# Recognizing a Roadblock/LAMTOR2 Domain: An Antibody Interface Examined Round by Round

The target is a Roadblock/LAMTOR2 domain-containing protein from Streptomyces.

Target sequence: MTIEPRIREELHTLRDQVRHFQGGMVASVDGMVIAHDLPDIEPDGLAALTAAAIGVAKRLTEATGQGSFEESLTRGATGYIAAYSAGRRAVLTAVASTDTNVGRLHLQARKAAERIGALVDTAPHR

Starting binder, an antibody Fv with VH followed by VL: VH: EVQLQQSGPELVQPGASVKISCKTSGYRQRRHRIHWVKQSHGKSLEWIGGIHMNDGLTSYKQSFKDKATLTVDKSSSTAYMELNSLTSEDSAVYYCATEGLEYWGQGTLVTVSA VL: DILLTQSPAILSVSPGERVSFSCRASQSIDENLHWFQQRINGSPRLLIEYADELESGIPSRFSGSGSGTDFTLTINSVESEDIADYYCQQNEEIPWTFGSGTKLEIK

Co-folded model of the target and the binder:
């Protein structure tokens, strides 16, 4: 894809900007991997899981009248998995340890997701 | 703990090329970026570019795109910067640094003879 | 490119005095402003990241503040070992940029 290296650069920049960032992935809302910089995690499996999790999250925001899905955070014992809408067709997933400043992760990831969304939404369909 | 060891100083003639190495040790994460920074005598620091050790993806400041080439040897945890077509304006100390500019190498002095 | 303007170029103070270094960005960089110390013949050393977070091992007399476009590095009580050049650096957007530096001298 002509945009994949540009999206991968966004993931590398996010790693530079957030102490304790472990990796990221951008996938379509349908769960297809577009680009990633993940640790020892299989990208297709993570993309499928996050698409399912976001589908449920969207139903939660609808059911509670909270508007469109924007982001979610899942905290495990040793780290976080965060997902951010990236334009109309993509989702940015970030993985970070519990040492991460979550506020800073959200700040930087939202900006990255905005730039990634612009790239994906303006890319020609092939 | 974390150390970046750069290759030694270089004295080169105009028009030549030089390749500087930066070896990382003590760094637990293998998915990291190495940045390169130029400091001319009496002048500020200038970011040249960066390279991700895992996949070799590069990012350059536009003014350095035709001057510098960044590469990596993942098996030895070593990053390289090659400077081509050297002029006296390329005489400087060149640093490598880890992501977030947290840890720095000792610097490599490049002197281009007039 | 984001321009970082440091002022003054030189600060000359007596030991024990409080000193402040200014860095102004040409556009908002939120908190993505970092401070470095460089002693003569040394490599840059990270002092403060994200405007106000002191690095491990850096003396508590150093502090940082600011967000957006105006940032300050402060040394509460200057010591002779603080003689160095001080640089600010932003990583809000590529290319990463540095200020021109402020030299600290002890009278």
């Amino acid at each position: 894809m002509t945009i994949e290296p540009r999206i991968r650069e966004e993931l590398h920049t996010l790693r530079d900007q957030v102490r304790h960032f472990q990796g990221g992935m951008v996938a379509s809302v349908d769960g297809m991997v577009i680009a990633h910089d993940l640790p020892d995690i299989e990208p297709d499996g993570l993309a499928a899981l996050t698409a399912a999790a976001i589908g449920v999250a969207k139903r939660l925001t609808e059911a509670t009248g909270q508007g469109s899905f924007e982001e979610s955070l899942t905290r495990g014992a040793t780290g976080y998995i965060a997902a951010y809408s990236a334009g109309r067709r993509a989702v940015l997933t970030a993985v970070a340890s519990t040492d991460t400043n979550v506020g800073r992760l959200h700040l930087q990831a939202r900006k990255a997701a905005e730039r990634i969304g612009a790239l994906v939404d303006t890319a020609p369909h092939r | 703990e974390v150390q970046l060891q750069q290759s030694g100083p270089e004295l080169v003639q105009p028009g030549a090329s030089v390749k500087i190495s930066c070896k990382t040790s003590g760094y637990r994460q293998r998915r990291h970026r190495i940045h390169w920074v130029k400091q001319s005598h009496g002048k500020s620091l200038e970011w040249i570019g960066g390279i991700h050790m895992n996949d070799g993806l590069t990012s350059y400041k536009q003014s350095f795109k035709d001057k510098a080439t960044l590469t990596v040897d993942k098996s030895s945890s070593t990053a390289y910067m090659e400077l081509n077509s050297l002029t006296s304006e390329d005489s400087a100390v060149y640093y490598c640094a880890t992501e977030g500019l947290e840890y720095w190498g000792q610097g490599t002095l490049v002197t281009v003879s007039a | 490119d984001i321009l970082l303007t440091q002022s003054p170029a030189i600060l000359s103070v007596s030991p024990g005095e409080r000193v402040s270094f200014s860095c102004r960005a040409s556009q908002s960089i939120d908190e993505n402003l970092h401070w470095f110390q460089q002693r003569i013949n040394g490599s840059p050393r990270l002092l403060i990241e994200y405007a106000d977070e002191l690095e491990s091992g850096i003396p508590s007399r150093f502090s940082g503040s600011g967000s957006g476009t105006d940032f300050t590095l402060t040394i509460n009580s200057v010591e002779s070992e603080d003689i160095a050049d001080y640089y600010c650096q932003q990583n809000e957007e590529i290319p990463w940029t540095f200020g021109s530096g402020t030299k600290l001298e002890i009278k």

Every structure and every binding outcome described here was computed by a structure prediction model; none was measured in an assay. Residues are numbered sequentially along each chain as shown.

## CDR-H1 and the light-chain acids

The first round tested VH R33→K, in CDR-H1. The binder with this mutation was predicted to bind the target less avidly than the baseline, which at this point was the starting design. VH R33 had formed salt bridges with two acids of the target, E9 and D16, while also resting against the target's H12. Lysine kept the positive charge, the contact with H12 and the salt bridge to D16, but the link to E9 was gone. The likely reason is that lysine's single charged amine is less suited than arginine's broader charged group to serving two acids at once. The baseline stayed as it was.

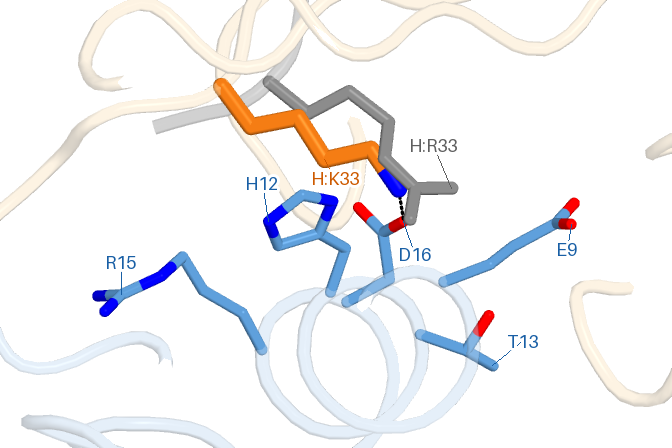
VH R33→K, with the old side chain in gray, the new one in orange, and target residues E9, H12, T13, R15 and D16 in blue. Each close-up shows one of several predicted models, with close polar atoms joined by dashes; the description keeps to bonds found in a majority of the models.

The second round moved to CDR-L2 with VL E55→D. The mutation was evaluated for its effect on binding, and the computed call was neutral. VL E55 had formed a salt bridge with the target's R19, and the aspartate in its place made no steady contact with the target. Aspartate carries the same charge on a shorter side chain, which may be why it no longer reached. The starting design also had VL E49 and VH E102 paired with R19, so this particular link was probably not critical. The mutation was not carried forward.

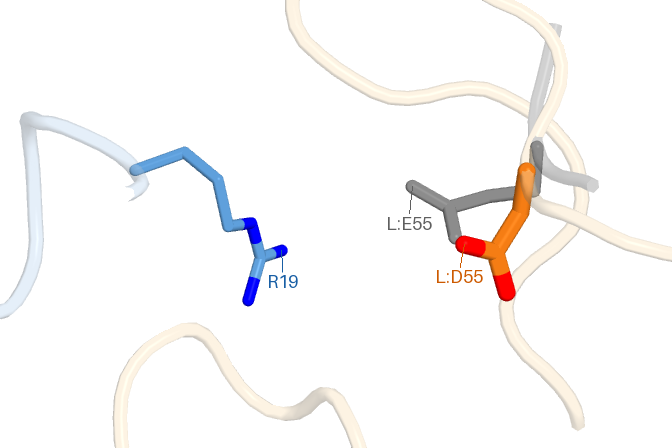
VL E55→D beside target residue R19.

Next came a pair in CDR-L3, VL N91→I with VL E92→I. Carrying both, the binder was predicted to form a weaker interaction with the target than the baseline did. The backbones of both residues had hydrogen-bonded to the target's Q17, and they still did so. The clearer change was in the side chains: VL E92 had formed a salt bridge with the target's K111, whereas the isoleucine merely lay against it. An uncharged side chain cannot balance a lysine's charge, which offers a plausible reason for the decline. Contacts elsewhere shifted too, including the loss of a hydrogen bond from VH H52 to the target's D37, and the two mutations were not separated. The baseline was unchanged.

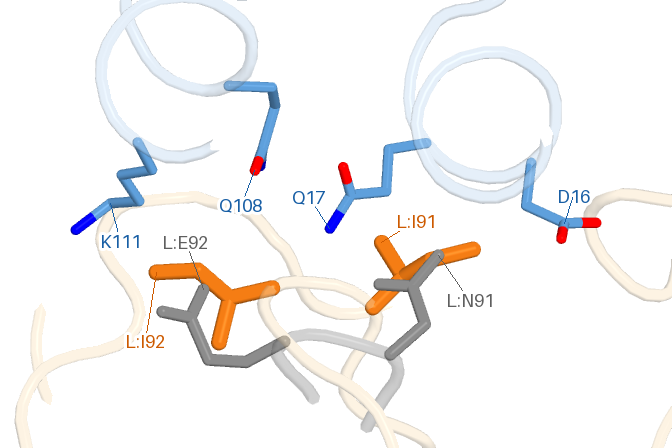
VL N91→I and VL E92→I, with target residues D16, Q17, Q108 and K111.

## CDR-H2, the center of CDR-H1, and the VL tyrosine

In CDR-H2, VH L57→F was combined with VH S59→R. Predicted binding after these mutations was far worse than that of the baseline. VH L57 had rested against the target's R8 and H12, while VH S59 had made only marginal contact with E9. The model did not settle on a reliable placement for the new side chains, so there are no dependable new contacts to interpret. Both replacements are larger than the originals, and crowding is a possible cause, but the pair cannot show which mutation did the harm. Neither was kept.

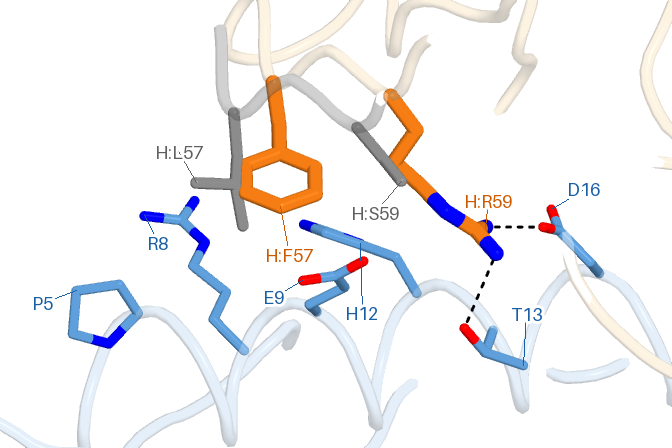
VH L57→F and VH S59→R, with target residues P5, R8, E9, H12, T13 and D16.

Attention returned to CDR-H1 with VH H35→N. The modelled verdict on this variant was strongly detrimental. VH H35 had hydrogen-bonded to the target's D16; the asparagine made no steady contact with the target at all. A nearby backbone hydrogen bond from VH G100 to D16 also disappeared, and VH E99 now sat close to D16, placing two negative charges near each other. Asparagine is smaller than histidine, and probably left the space beside D16 poorly filled. The histidine stayed in the baseline.

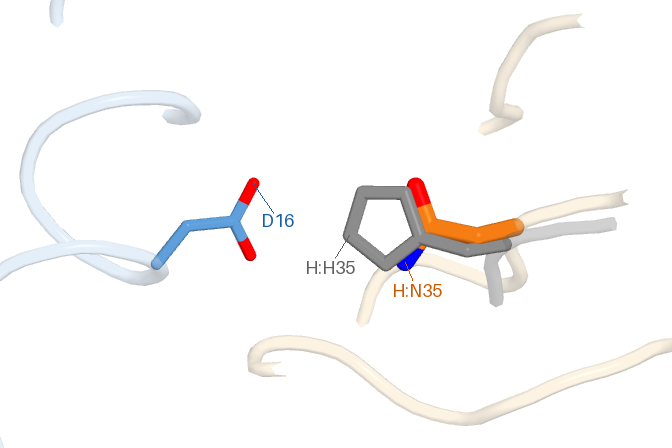
VH H35→N beside target residue D16.

On the light chain, VL D30→Q in CDR-L1 was tried together with VL Y50→R in CDR-L2. The binder with this pair was predicted to bind the target far less avidly than the baseline. VL D30 had formed a salt bridge with the target's K111, and the glutamine rested against L107 instead. VL Y50 had used its side chain to hydrogen-bond to the backbone of Q17 and R19, while lying against Q17 and R104. The arginine that replaced it sat near R19 and R104, both of which carry its own positive charge. Charge offers a likely explanation on both counts, with an attraction lost at one position and a repulsion introduced at the other, though the two effects cannot be divided. Both original residues were retained.

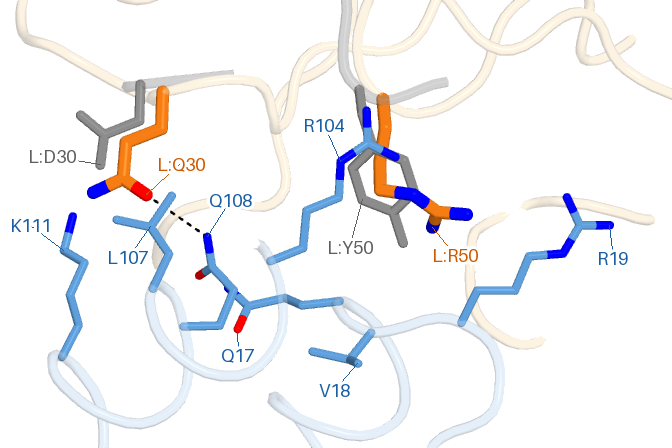
VL D30→Q and VL Y50→R, with target residues Q17, V18, R19, R104, L107, Q108 and K111.

VH position 35 was then given a larger side chain, through H35→Y. The mutation was evaluated for its effect on binding, and the predicted call was strongly unfavorable. The histidine's hydrogen bond to the target's D16 was the contact at stake, but the tyrosine had no dependable modelled position, so its contacts cannot be read. Tyrosine needs more room than histidine, and a lack of space is a reasonable suspicion. The baseline remained the starting design.

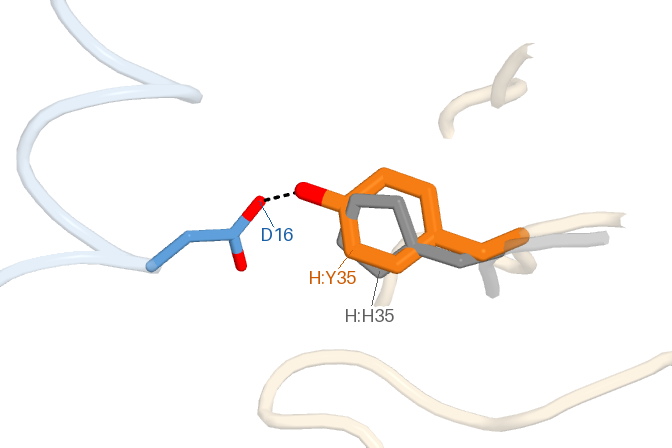
VH H35→Y beside target residue D16.

## CDR-H3, CDR-L3 and CDR-H1

The following round joined VH E99→N in CDR-H3 with VL I94→L in CDR-L3. Carrying both, the binder was predicted to interact with the target more strongly than the baseline did. VH E99 had lain against the target's D16, an acid beside an acid; the asparagine rested against R15 instead. VL I94 had only grazed E9 and T13, whereas the leucine settled against E9. Removing a negative charge from the neighborhood of D16 is a plausible source of the gain, but the contribution of the leucine was not isolated. The improvement came despite the loss of the VH G100 backbone hydrogen bond to D16. Both mutations entered the baseline.

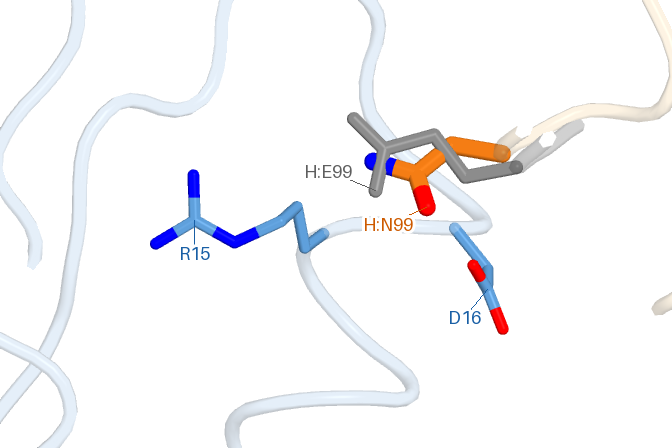
VH E99→N, with target residues R15 and D16.

With that new baseline, VH H35→Y was tested again. Predicted binding was once more far worse than that of the baseline. This time the tyrosine was clearly placed: it kept the hydrogen bond to the target's D16 and lay against that residue as well. The hydrogen bond alone therefore cannot account for the value of the histidine. Three surrounding contacts were lost: the VH R31 backbone hydrogen bond to R15, the contact of VH N99 with R15, and that of VL W96 with D16. The bulkier tyrosine may have displaced its neighbors. The histidine was again retained.

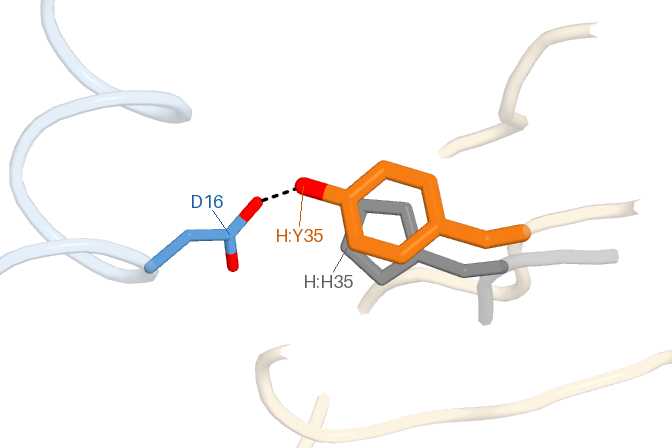
VH H35→Y in the updated baseline, beside target residue D16.

At the edge of CDR-H1, VH R31→Y was examined alone. The computed verdict was inconsequential. VH R31 had touched the target's P39 and hydrogen-bonded to R15 through its backbone. The tyrosine kept the contact with P39 but lost the backbone bond. Meanwhile, VH R33 gained hydrogen bonds to T13 and to the backbone of H12, and VH G100 regained its backbone bond to D16. These gains and losses may simply have offset one another. The mutation was not adopted.

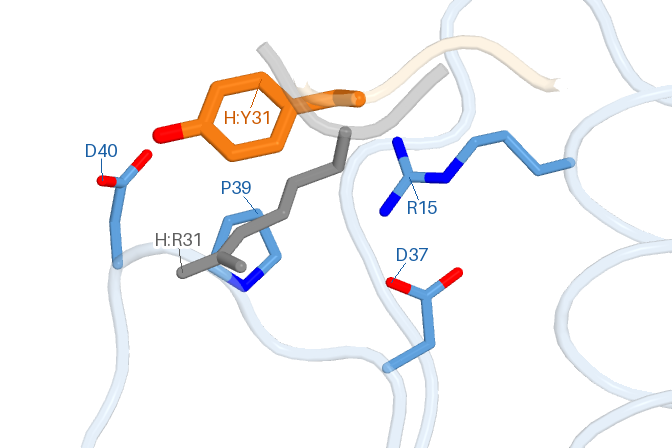
VH R31→Y, with target residues R15, D37, P39 and D40.

## CDR-H2, the VL framework, and the loops near R19

VH S59→T in CDR-H2 was paired with VL E49→M, at a framework position. The binder with both mutations was predicted to bind the target about as avidly as the baseline. The threonine made fuller contact with the target's E9 than the serine had. VL E49 had formed a salt bridge with R19, and the methionine replaced that charge pairing with simple contact against the same residue. Methionine's long, flexible side chain may have partly compensated for the missing charge, although a small effect from either mutation could have hidden one from the other. The baseline was not changed.

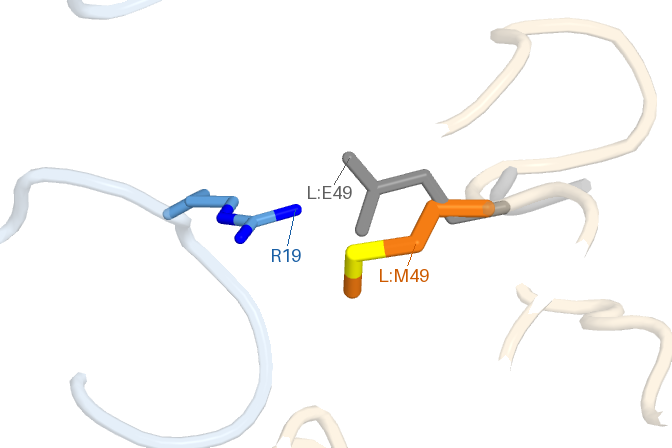
VL E49→M beside target residue R19.

VH R31→Y then reappeared, now alongside VH E102→L in CDR-H3. The pair was evaluated for its effect on binding, and the predicted call was favorable. The tyrosine touched the target's P39 and this time retained the backbone hydrogen bond to R15. VH E102 had made only slight contact with R19 in this baseline, while the leucine lay firmly against it. VH R28 also gained a salt bridge with D40, though VL Y50 lost its contact with Q17 and its hydrogen bond to the backbone of R19. Because R31→Y alone had been neutral, the gain points toward E102→L or the combination. The contacts do not settle which, or why. Both mutations joined the baseline.

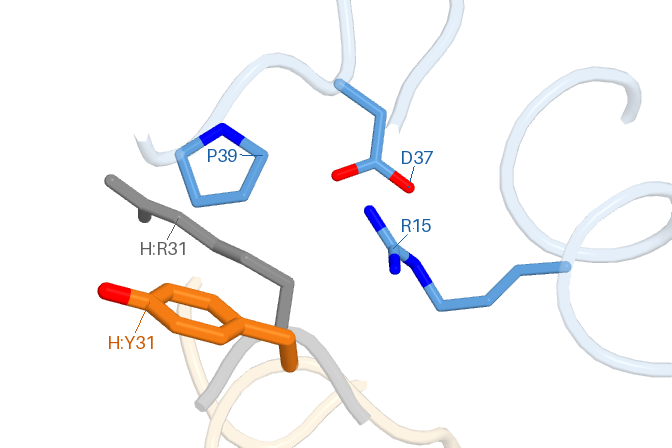
VH R31→Y, with target residues R15, D37 and P39.

## CDR-L1 and CDR-H2

In CDR-L1, VL N32→Q was tested alone. Carrying it, the binder was predicted to form a stronger interaction with the target than the baseline did. VL N32 had hydrogen-bonded to the target's Q108. The glutamine rested against Q108 and used its side chain to hydrogen-bond to the backbone of Q17. VL Y50 also recovered its contact with Q17 and its hydrogen bond to the backbone of R19. A few contacts around the edge were lost, among them a hydrogen bond from VL E53 to N101. Glutamine has the same amide group as asparagine on a longer side chain, and that added reach probably helped. The mutation was carried forward.

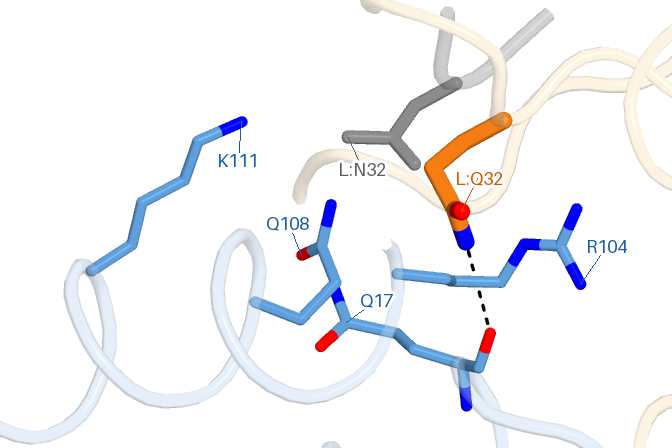
VL N32→Q, with target residues Q17, R104, Q108 and K111.

VH L57→K returned to CDR-H2. Predicted binding after this mutation was far worse than that of the baseline. VH L57 had lain against four target residues, P5, R8, E9 and H12; the lysine kept no more than a trace of contact with P5. Nearby, VH R33 lost its contact with H12 and its hydrogen bond to T13. Some light-chain contacts were gained, including a salt bridge from VL D52 to R104, but they evidently did not compensate. Replacing a hydrophobic side chain with a positively charged one, close to the target's own R8, is the likely fault. The leucine stayed.

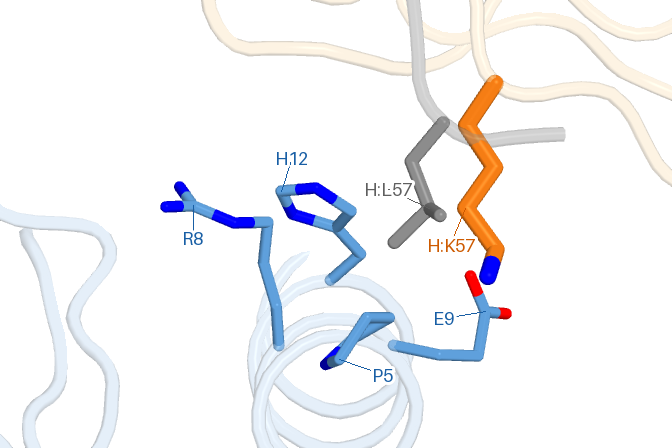
VH L57→K, with target residues P5, R8, E9 and H12.

## CDR-H3, CDR-L1 and the VL residues around Q17

VH L102→I was combined with VL E31→D, the latter in CDR-L1. The modelled verdict was inconsequential. The isoleucine rested against the target's R19 just as the leucine had. The aspartate kept the salt bridge that VL E31 had formed with R104, though it lost the additional contact with that side chain. Both replacements preserved the character of the original, hydrophobic in one case and acidic in the other, which fits the small effect. The baseline stood.

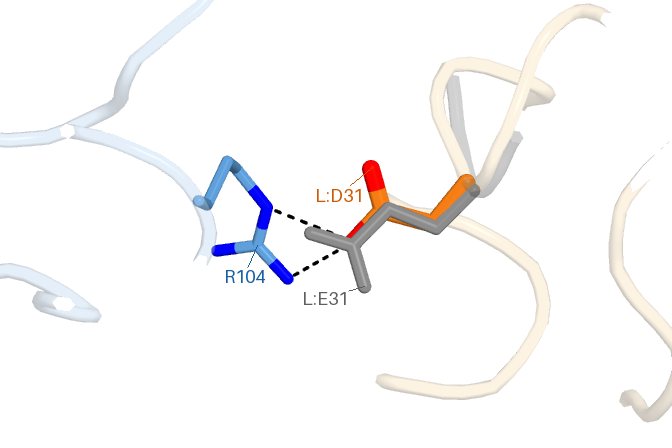
VL E31→D beside target residue R104.

VH L102→A reduced the same CDR-H3 side chain much further. The binder with this mutation was predicted to bind the target about as avidly as the baseline. The leucine's contact with the target's R19 shrank to almost nothing, yet little changed in the outcome. That contact therefore seems to contribute little by itself, and it is a doubtful explanation for the earlier gain with E102→L. The leucine was left in place.

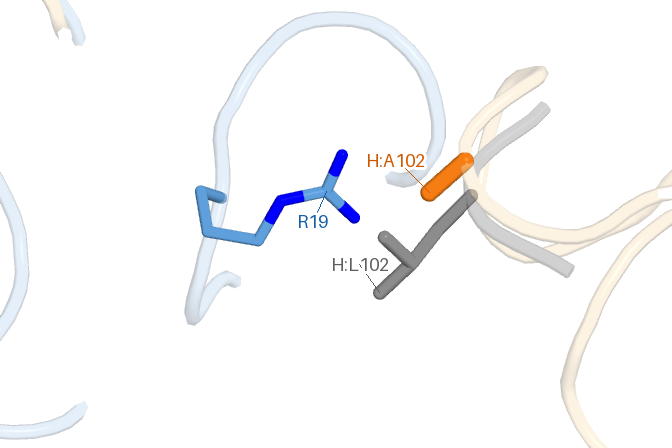
VH L102→A beside target residue R19.

VL E49→Y was then paired with VL N91→P. The mutations were evaluated for their effect on binding, and the predicted call was unfavorable. The tyrosine lay against the target's R19 but gave up the salt bridge made by VL E49. VL N91 had hydrogen-bonded through its side chain to the backbone of D16, bonded through its own backbone to Q17, and rested against Q17; the proline kept only the backbone bond. Proline has no polar side-chain group with which to replace the lost hydrogen bond, a probable part of the decline. E49→M had been tolerated earlier alongside another mutation, which directs some suspicion toward N91→P without proving it. Neither mutation was adopted.

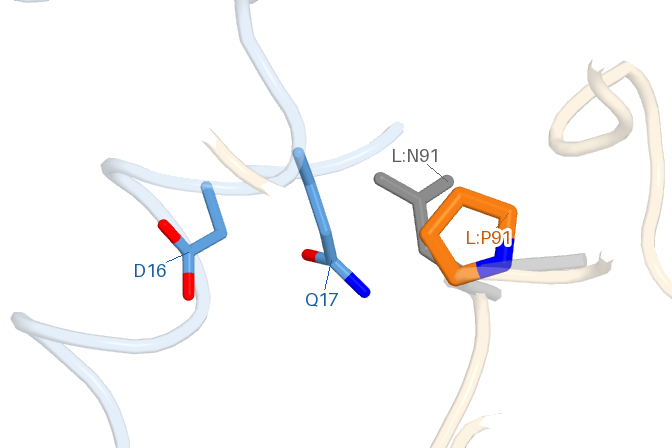
VL N91→P, with target residues D16 and Q17.

The best design overall was therefore the baseline established with VL N32→Q. It carried VH R31→Y, E99→N and E102→L, together with VL N32→Q and I94→L, and was predicted to bind far better than the starting design.

Best design, VH followed by VL: VH: EVQLQQSGPELVQPGASVKISCKTSGYRQRYHRIHWVKQSHGKSLEWIGGIHMNDGLTSYKQSFKDKATLTVDKSSSTAYMELNSLTSEDSAVYYCATNGLLYWGQGTLVTVSA VL: DILLTQSPAILSVSPGERVSFSCRASQSIDEQLHWFQQRINGSPRLLIEYADELESGIPSRFSGSGSGTDFTLTINSVESEDIADYYCQQNEELPWTFGSGTKLEIK

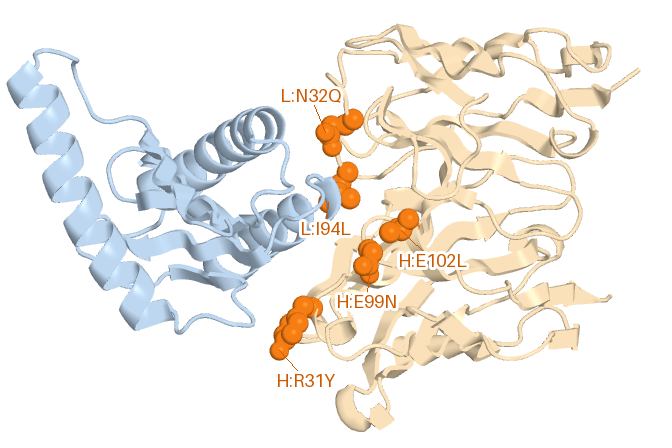
The whole complex of the best design, with the target in pale blue, the binder in pale orange, and the side chains that differ from the start as orange spheres.

## What this target wants from a binder

The predictions favor a heavy chain that meets the target's acids, E9 and D16, with well-fitted polar and positive groups. At VH 33, arginine was preferred to lysine, which kept the charge but lost one of two acidic partners. At VH 35, histidine was strongly preferred: smaller asparagine and larger tyrosine both did badly, even when tyrosine kept the hydrogen bond to D16. Size appears to matter there as well as polarity.

VH 57 calls for a hydrophobic side chain, and leucine is the safe choice. Lysine was strongly disfavored. Phenylalanine failed only in company with S59→R, so its own effect remains unknown. In CDR-H3, asparagine at VH 99 is a reasonable choice beside D16, although its benefit was never separated from that of VL I94→L. VH 102 accepted leucine, isoleucine or alanine with little difference, so an exact hydrophobic shape seems unnecessary.

The light chain faces a more basic surface, formed by the target's R19, R104 and K111. Acids suit it, but they were not equally important. Shortening VL E55 cost little, and VL E31→D was tolerated in a pair. Losing the acid at VL 30 or VL 92 coincided with weaker predicted binding, in each case alongside a second mutation. Adding positive charge here, as Y50→R did, is best avoided, with the same reservation.

Around the target's Q17, the predictions favor side chains that can hydrogen-bond to the backbone. Glutamine at VL 32 gave the clearest single gain, and tyrosine at VL 50 and asparagine at VL 91 look worth keeping. The sensible course is to preserve VH R33, H35 and L57, keep the light chain acidic where it meets the basic surface, and make changes at more forgiving positions such as VH 102.